Interviewer: One phenylalanine stands out at this site, sitting in a target loop with several binder side chains gathered around it. The target is a TIGR03086 family protein from the SAR202 cluster, possibly just one domain.

Its sequence: MSQQQMPNLVELYEGTTEHVHRILSGIKQDQAKSPTPCSEWDVSALIDHLVGGAEIAAGCLSGNPPNIPFGASASSYSGESDLTKLAKIYKELASKALSAAKSLWALEGKVVTPIGEMPGGMFLGGCCMDNIIHCWDLAKATGQDTKLDPQAVEVSYQMFVPDALDQGRTSGFIGPLVSVPEDATMQDKLIAYSGRHP

The starting 77-residue minibinder: MKRFSRLPLSGLDPSEVREELVSLYKENPEEFEELKEERTQEFFGFMVFNPVDPDVDPEKFFEIGKILYEVYREFRS

How do the two meet?

Designer: Every structure and binding effect here is computed, and nothing is measured. That residue is the target's Phe173. The binder's second helix lies beside it and reaches the target's Met118, Met122 and Met129. The following binder loop runs past the target's Ser39 and Trp41, and the third helix covers its Ile115.

Interviewer: What does the binder edit p.Arg6Leu + p.Gln41Asn + p.Asn50Phe do to affinity?

Designer: It lowers predicted affinity sharply, and the pose shifts. Position 6 has no steady contact either way. Shortening Gln41 in the second helix loses the target's Ala164 and Gln167, while loop position 50 loses its backbone hydrogen bonds to the target's Phe173 and Gly175. Either loss could matter. The starting design remains the parent, the best so far, on which each candidate is built.

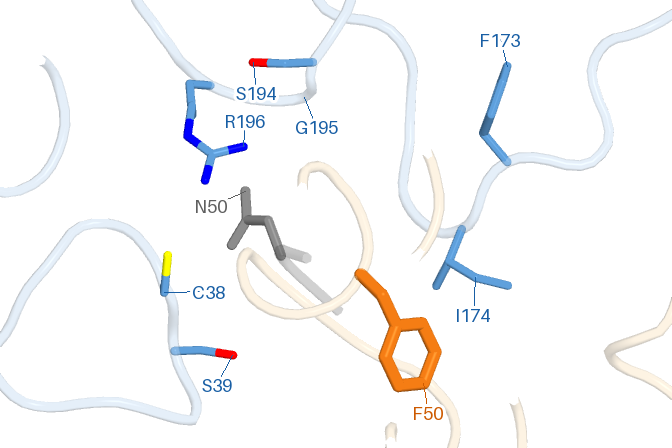
Edit p.Asn50Phe near the target's Phe173 and Arg196, with the old side chain gray, the new one orange and target residues blue. The close-ups each come from a single predicted structure, whose polar contacts are dashed; the text follows the consensus of the predictions, so the two can differ.

Interviewer: Tell me whether p.Val48Asp + p.Phe49Val + p.Pro58Tyr affects binding.

Designer: It seems to: predicted binding weakens greatly, and no reliable pose emerges. In the parent, Val48 rests on the target's Met129 and Ile133, Phe49 on its Trp41 and Phe173, and Pro58 on its Ala72. Burying an aspartate near the target's Asp130 could be costly, but that is an inference from three simultaneous edits.

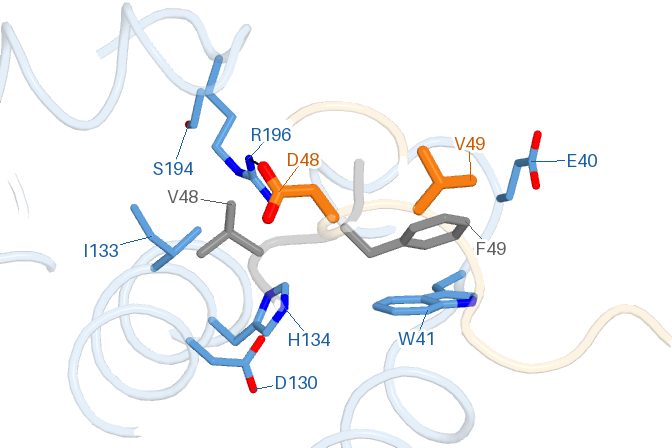
Edits p.Val48Asp and p.Phe49Val near the target's Trp41, Asp130 and Ile133.

Interviewer: After p.Phe49Arg, does the binder attach better?

Designer: Yes, it is predicted to attach better. The old ring touches the target's Trp41, Ala72 and Phe173. Arginine keeps both aromatic partners and adds a salt bridge to the target's Glu40. Its long stem and charged tip probably suit a spot where rings adjoin an acid. This candidate becomes the parent.

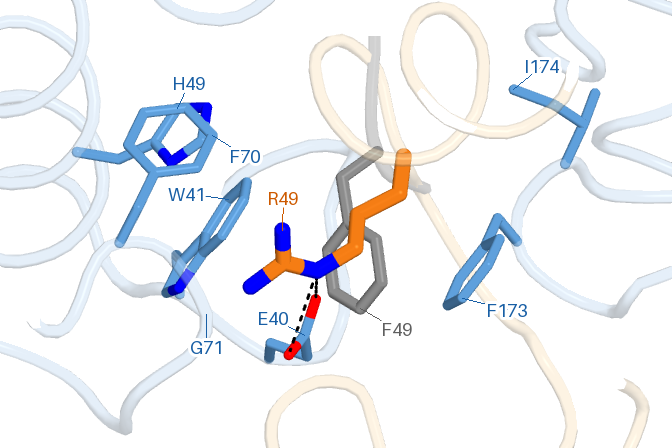
Edit p.Phe49Arg beside the target's Glu40, Trp41 and Phe173.

Interviewer: For p.Phe44Ile, which way does binding move?

Designer: Downward, in the prediction. From the second helix, Phe44 spans the target's Met118, Met122, Gly126, Phe160 and Ala164. Isoleucine loses Met118 and Gly126, suggesting that this hydrophobic hollow needs a side chain with a ring's reach.

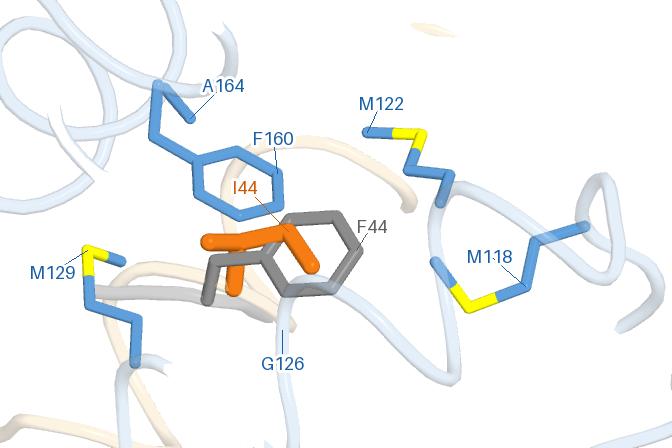
Edit p.Phe44Ile among the target's Met118, Met122, Gly126 and Phe160.

Interviewer: Any binding benefit from p.Phe43His + p.Met47Leu + p.Asn50Phe?

Designer: None; it is a large predicted liability. His43 keeps the target's Ile115 and adds its Phe70. Leu47 loses that Phe70 but retains backbone hydrogen bonds to the target's His49 and His134. Phe50 holds the loop's backbone pairing this time, yet loses asparagine's hydrogen bond to the target's Gly195, and neighboring Pro51 lets go of the target's Ser39. A ring may fit this loop poorly, though no candidate tests it alone.

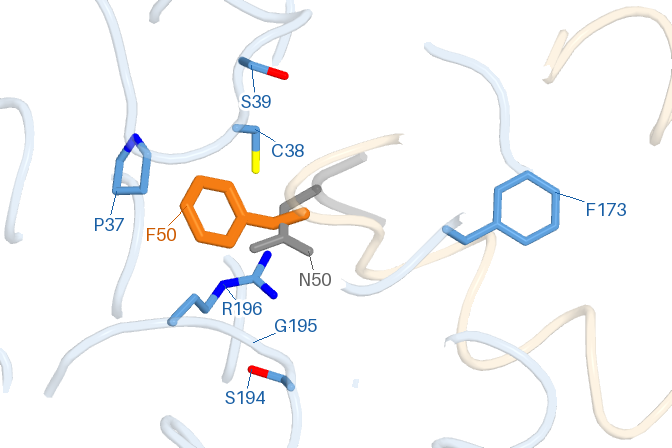
Edit p.Asn50Phe near the target's Pro37, Gly195 and Arg196.

Interviewer: What does p.Glu42Asp + p.Val48Phe + p.Glu59Ile do to affinity?

Designer: Nothing meaningful; predicted affinity holds steady. Asp42 still hydrogen-bonds to the target's Ser171. Phe48 trades the target's Ile133 for Gly126 and Phe160, and position 59 moves from the target's Ala72 to Ser73. These look like even exchanges, and the parent stays.

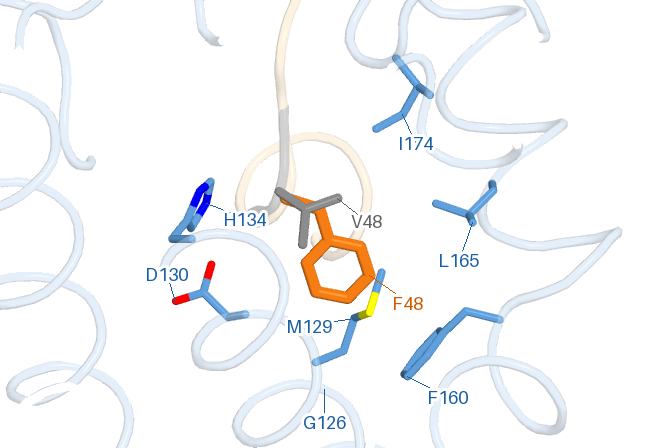
Edit p.Val48Phe near the target's Gly126, Met129 and Phe160.

Interviewer: Does p.Phe46Tyr + p.Pro51Gly + p.Phe61Leu affect binding?

Designer: Apparently so: modelled binding weakens greatly and the binder shifts. Tyr46 keeps the target's Phe173 but loses its Phe70 and Gly71, while Leu61 in the third helix no longer holds Phe173. Gly51 makes backbone hydrogen bonds to the target's Ser39 and Glu40, but gives up proline's rigidity. Thinner packing and a looser loop may both contribute.

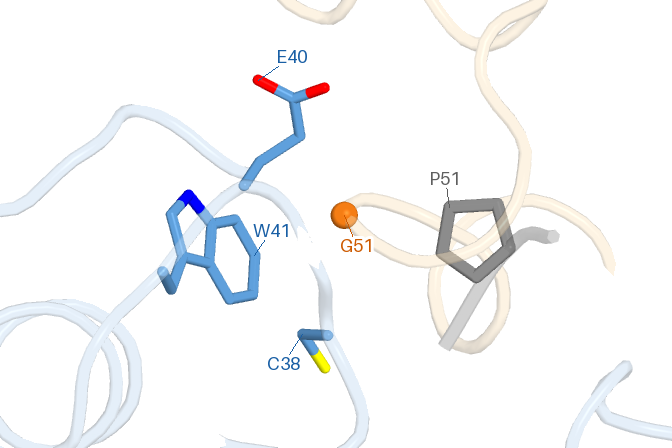
Edit p.Pro51Gly near the target's Cys38, Glu40 and Trp41, with the old binder laid onto the new pose.

Interviewer: With p.Asn50Ser + p.Pro51Ala + p.Pro58Glu, is attachment better than before?

Designer: No, it is predicted to be far poorer, without a trustworthy pose. The parent's Asn50 hydrogen-bonds to the target's Phe173, Gly175 and Gly195, and Pro51 to its Ser39, whereas Pro58 only grazes the target. Shortening the asparagine and removing two prolines may unsettle the loop that presents those bonds.

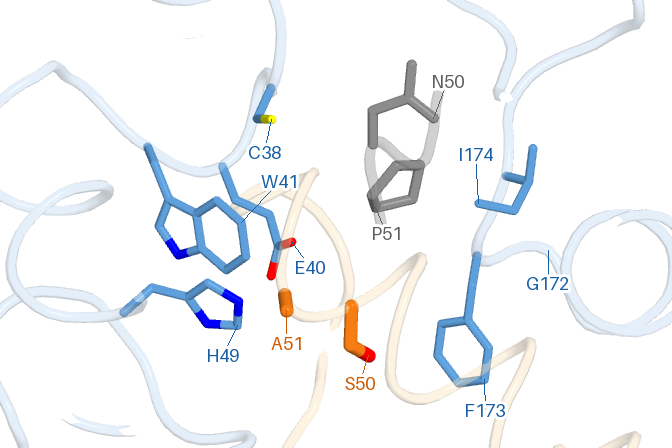
Edits p.Asn50Ser and p.Pro51Ala near the target's Cys38 and Phe173, with the variant laid onto the parent's pose.

Interviewer: Give the direction of any change for p.Arg3Val + p.Phe61Leu + p.Arg76Ala.

Designer: Downward: computed binding deteriorates. Position 3 stays clear of the target. Leu61 still touches the target's Phe173, though the binder's Val56 no longer does, and Ala76 cannot make arginine's salt bridge to the target's Glu117. The cost could lie with the missing ring, the missing charge or both.

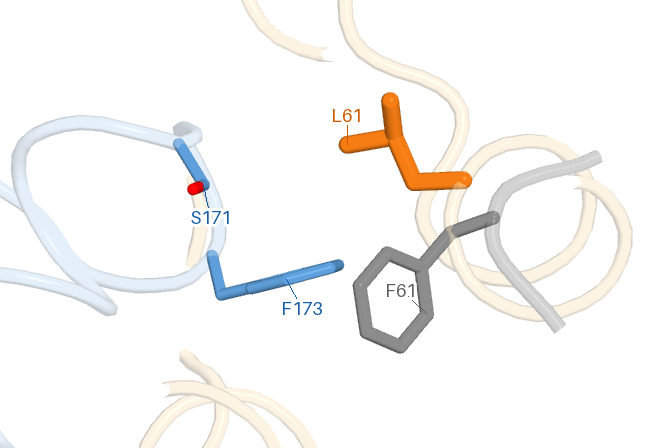
Edit p.Phe61Leu beside the target's Ser171 and Phe173.

Interviewer: Is there a benefit from p.Phe46Arg + p.Gly65Ser + p.Tyr69Phe?

Designer: None; the prediction is weaker binding. Arg46, like tyrosine earlier, keeps the target's Phe173 but loses its Phe70 and Gly71. In the third helix, Ser65 settles against the target's Ile115, while Phe69, lacking the hydroxyl, loses the target's Val112 and Glu117. Their separate effects are unknown.

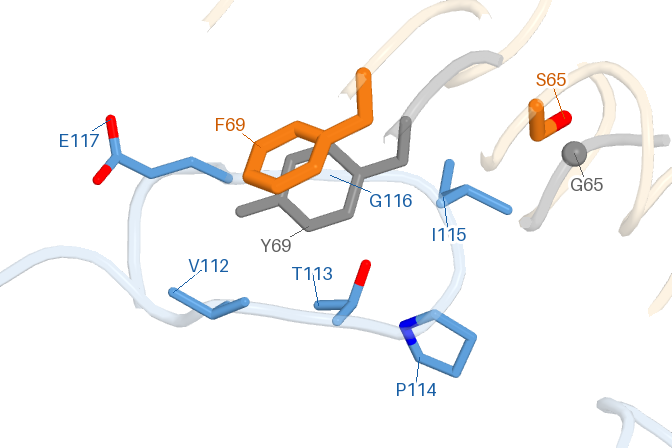
Edits p.Tyr69Phe and p.Gly65Ser along the target's Val112, Ile115 and Glu117.

Interviewer: What does p.Glu59Arg do to affinity?

Designer: It lowers the predicted affinity. Glu59, early in the third helix, touches the target's Ala72, and arginine finds no lasting partner. The binder's Arg49 also loses packing against the target's Glu40. These small changes explain the result only partly.

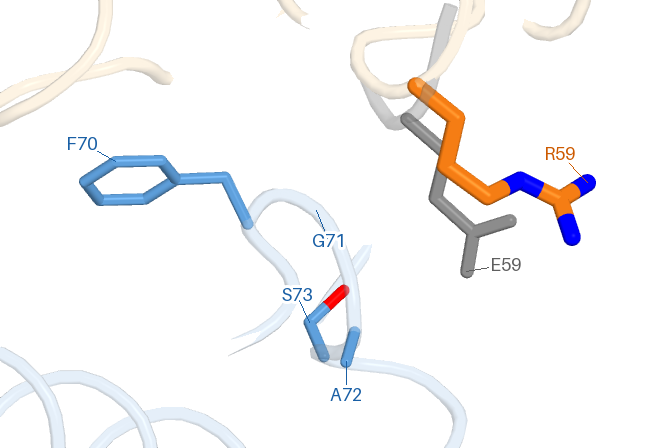
Edit p.Glu59Arg near the target's Ala72 and Ser73.

Interviewer: Tell me whether p.Val48Trp affects binding.

Designer: It doesn't appear to, in the model. Tryptophan gives up the target's Ile133, reaches its Phe160, Ala164 and Leu165, and hydrogen-bonds to its Gly126 backbone. Meanwhile the binder's Gln41 and Phe44 each lose a contact. As with phenylalanine, there seems to be room for bulk but no net reward, so valine stays.

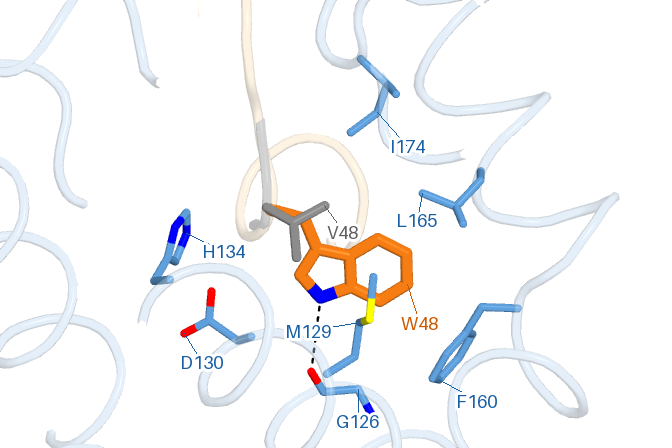
Edit p.Val48Trp near the target's Gly126, Phe160 and Leu165.

Interviewer: Does the binder attach better after p.Phe46Lys?

Designer: No, predicted attachment is far weaker, and no dependable pose is found. Phe46 bridges the target's Phe70, Gly71 and Phe173, and a flexible, charged lysine is a poor substitute for a flat ring. Together with the tyrosine and arginine candidates, this suggests a preference for a wholly nonpolar aromatic here.

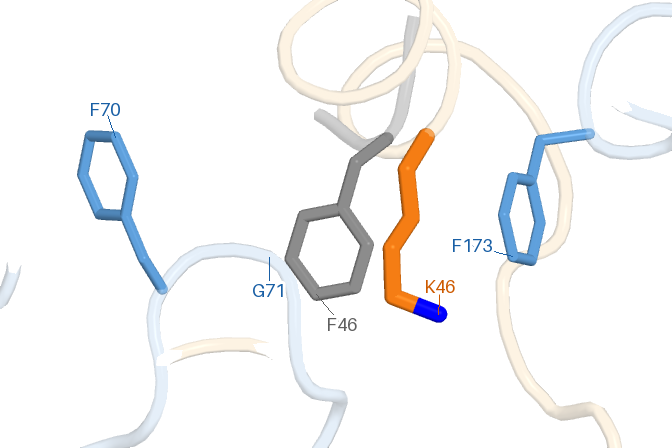
Edit p.Phe46Lys among the target's Phe70, Gly71 and Phe173.

Interviewer: For p.Glu59Val, which direction does binding take?

Designer: Steeply downward in the prediction, with the pose left uncertain. The contacts don't explain it: Glu59 merely rests on the target's Ala72, and the similarly branched isoleucine is tolerated alongside two other edits.

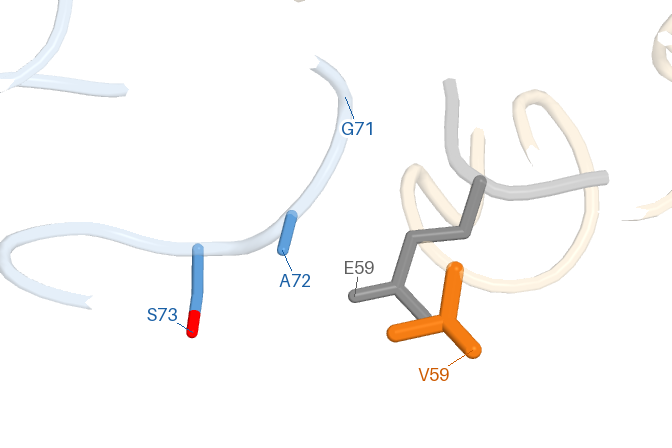
Edit p.Glu59Val near the target's Gly71, Ala72 and Ser73, with the variant laid onto the parent's pose.

Interviewer: Any benefit from p.Arg49Gln + p.Phe61Asn + p.Arg76Thr?

Designer: None; it is a predicted liability. Gln49 keeps the target's Trp41 and Phe173, but the salt bridge to its Glu40 disappears, as does position 76's bridge to its Glu117. Asn61 still touches Phe173 and adds a hydrogen bond to the target's Ser171 backbone, which seems too little to replace two charge pairs and a ring.

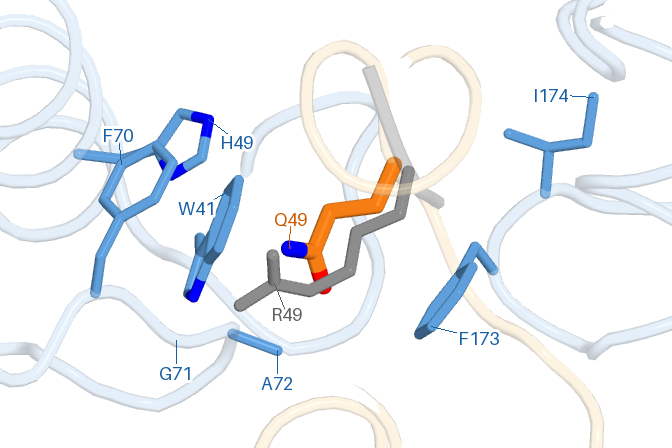
Edit p.Arg49Gln beside the target's Trp41 and Phe173.

Interviewer: What does p.Thr40Asn + p.Phe43Leu + p.Val48Trp do to affinity?

Designer: It lowers affinity as modelled. Asn40 exchanges packing on the target's Met118 for a hydrogen bond to its Glu117 backbone. Leu43 keeps the target's Ile115 and adds its Phe70. Trp48 repeats the contacts it makes alone, where it is neutral, so suspicion falls on the other two edits in this helix.

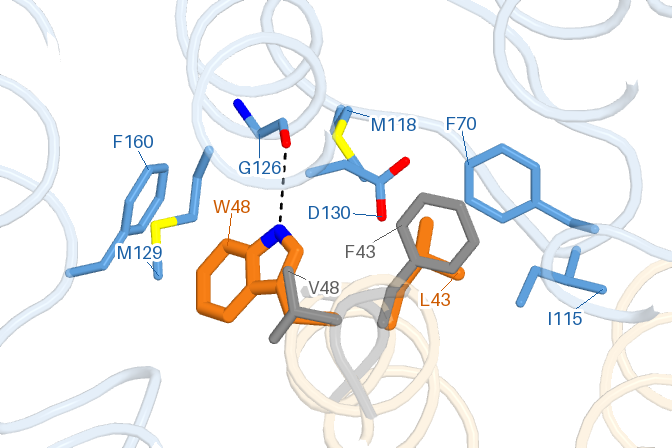
Edits p.Val48Trp and p.Phe43Leu near the target's Phe70, Ile115 and Phe160.

Interviewer: Does p.Phe43Tyr + p.Val52Pro + p.Tyr69Ser affect binding?

Designer: It seems to: predicted binding improves. Tyr43 touches the target's Phe70 as well as its Ile115, although histidine and leucine do that too in weaker candidates. Pro52 adds the target's Gly175 to Pro176 and may stiffen the binder loop. Ser69 retains only Ile115, shedding the target's Val112, Gly116 and Glu117. Elsewhere, the binder's Pro8 and Leu9 engage the target's Thr170, Ser171 and Phe173. No single edit can take the credit, and all three are carried forward.

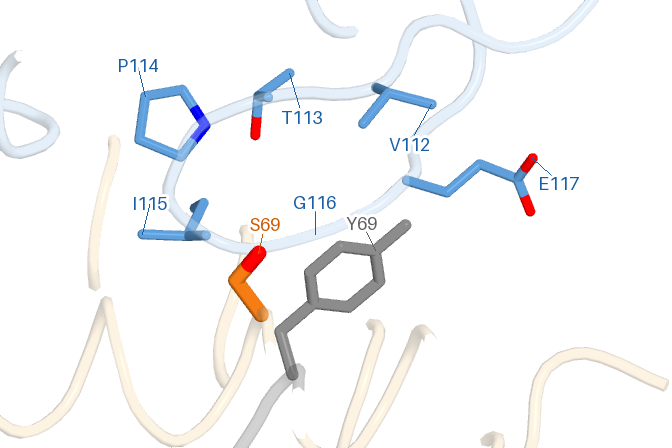
Edit p.Tyr69Ser near the target's Val112, Ile115 and Glu117.

Interviewer: Which design is best overall?

Designer: That one, carrying p.Phe43Tyr + p.Phe49Arg + p.Val52Pro + p.Tyr69Ser. It is predicted to bind far better than the start, with a confidently modelled interface.

Its sequence: MKRFSRLPLSGLDPSEVREELVSLYKENPEEFEELKEERTQEYFGFMVRNPPDPDVDPEKFFEIGKILSEVYREFRS

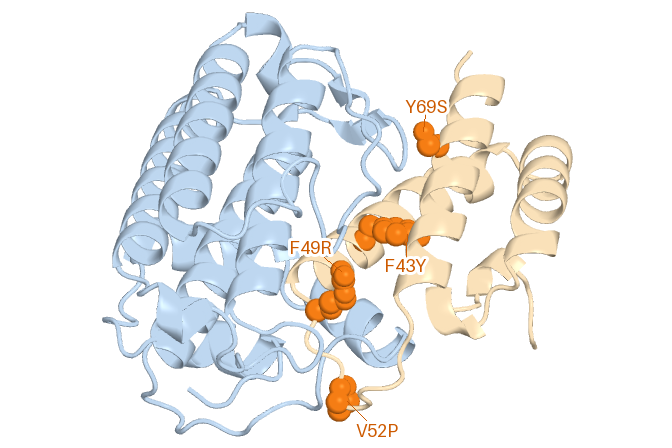
The final complex, target pale blue and binder pale orange, with side chains that differ from the start as orange spheres.

Interviewer: What does this target want from a binder?

Designer: The predictions favor phenylalanine at binder position 44, filling the hollow by the target's Met118 and Phe160, and at 46, against its Gly71 and Phe173. They favor arginine at 49, lying on the target's Trp41 and pairing with its Glu40. Binder residues Met47, Val48, Asn50 and Pro51 supply backbone hydrogen bonds, and position 48 accepts small or large hydrophobic side chains.

Evidence from combined edits also supports keeping Asn50, Pro51 and Phe61, and taking Tyr43, Pro52 and Ser69 together. The predictions argue against a smaller side chain at 44, positive charge at 46, arginine or valine at 59 and, less certainly, an acid at 48 or a more flexible loop after the second helix.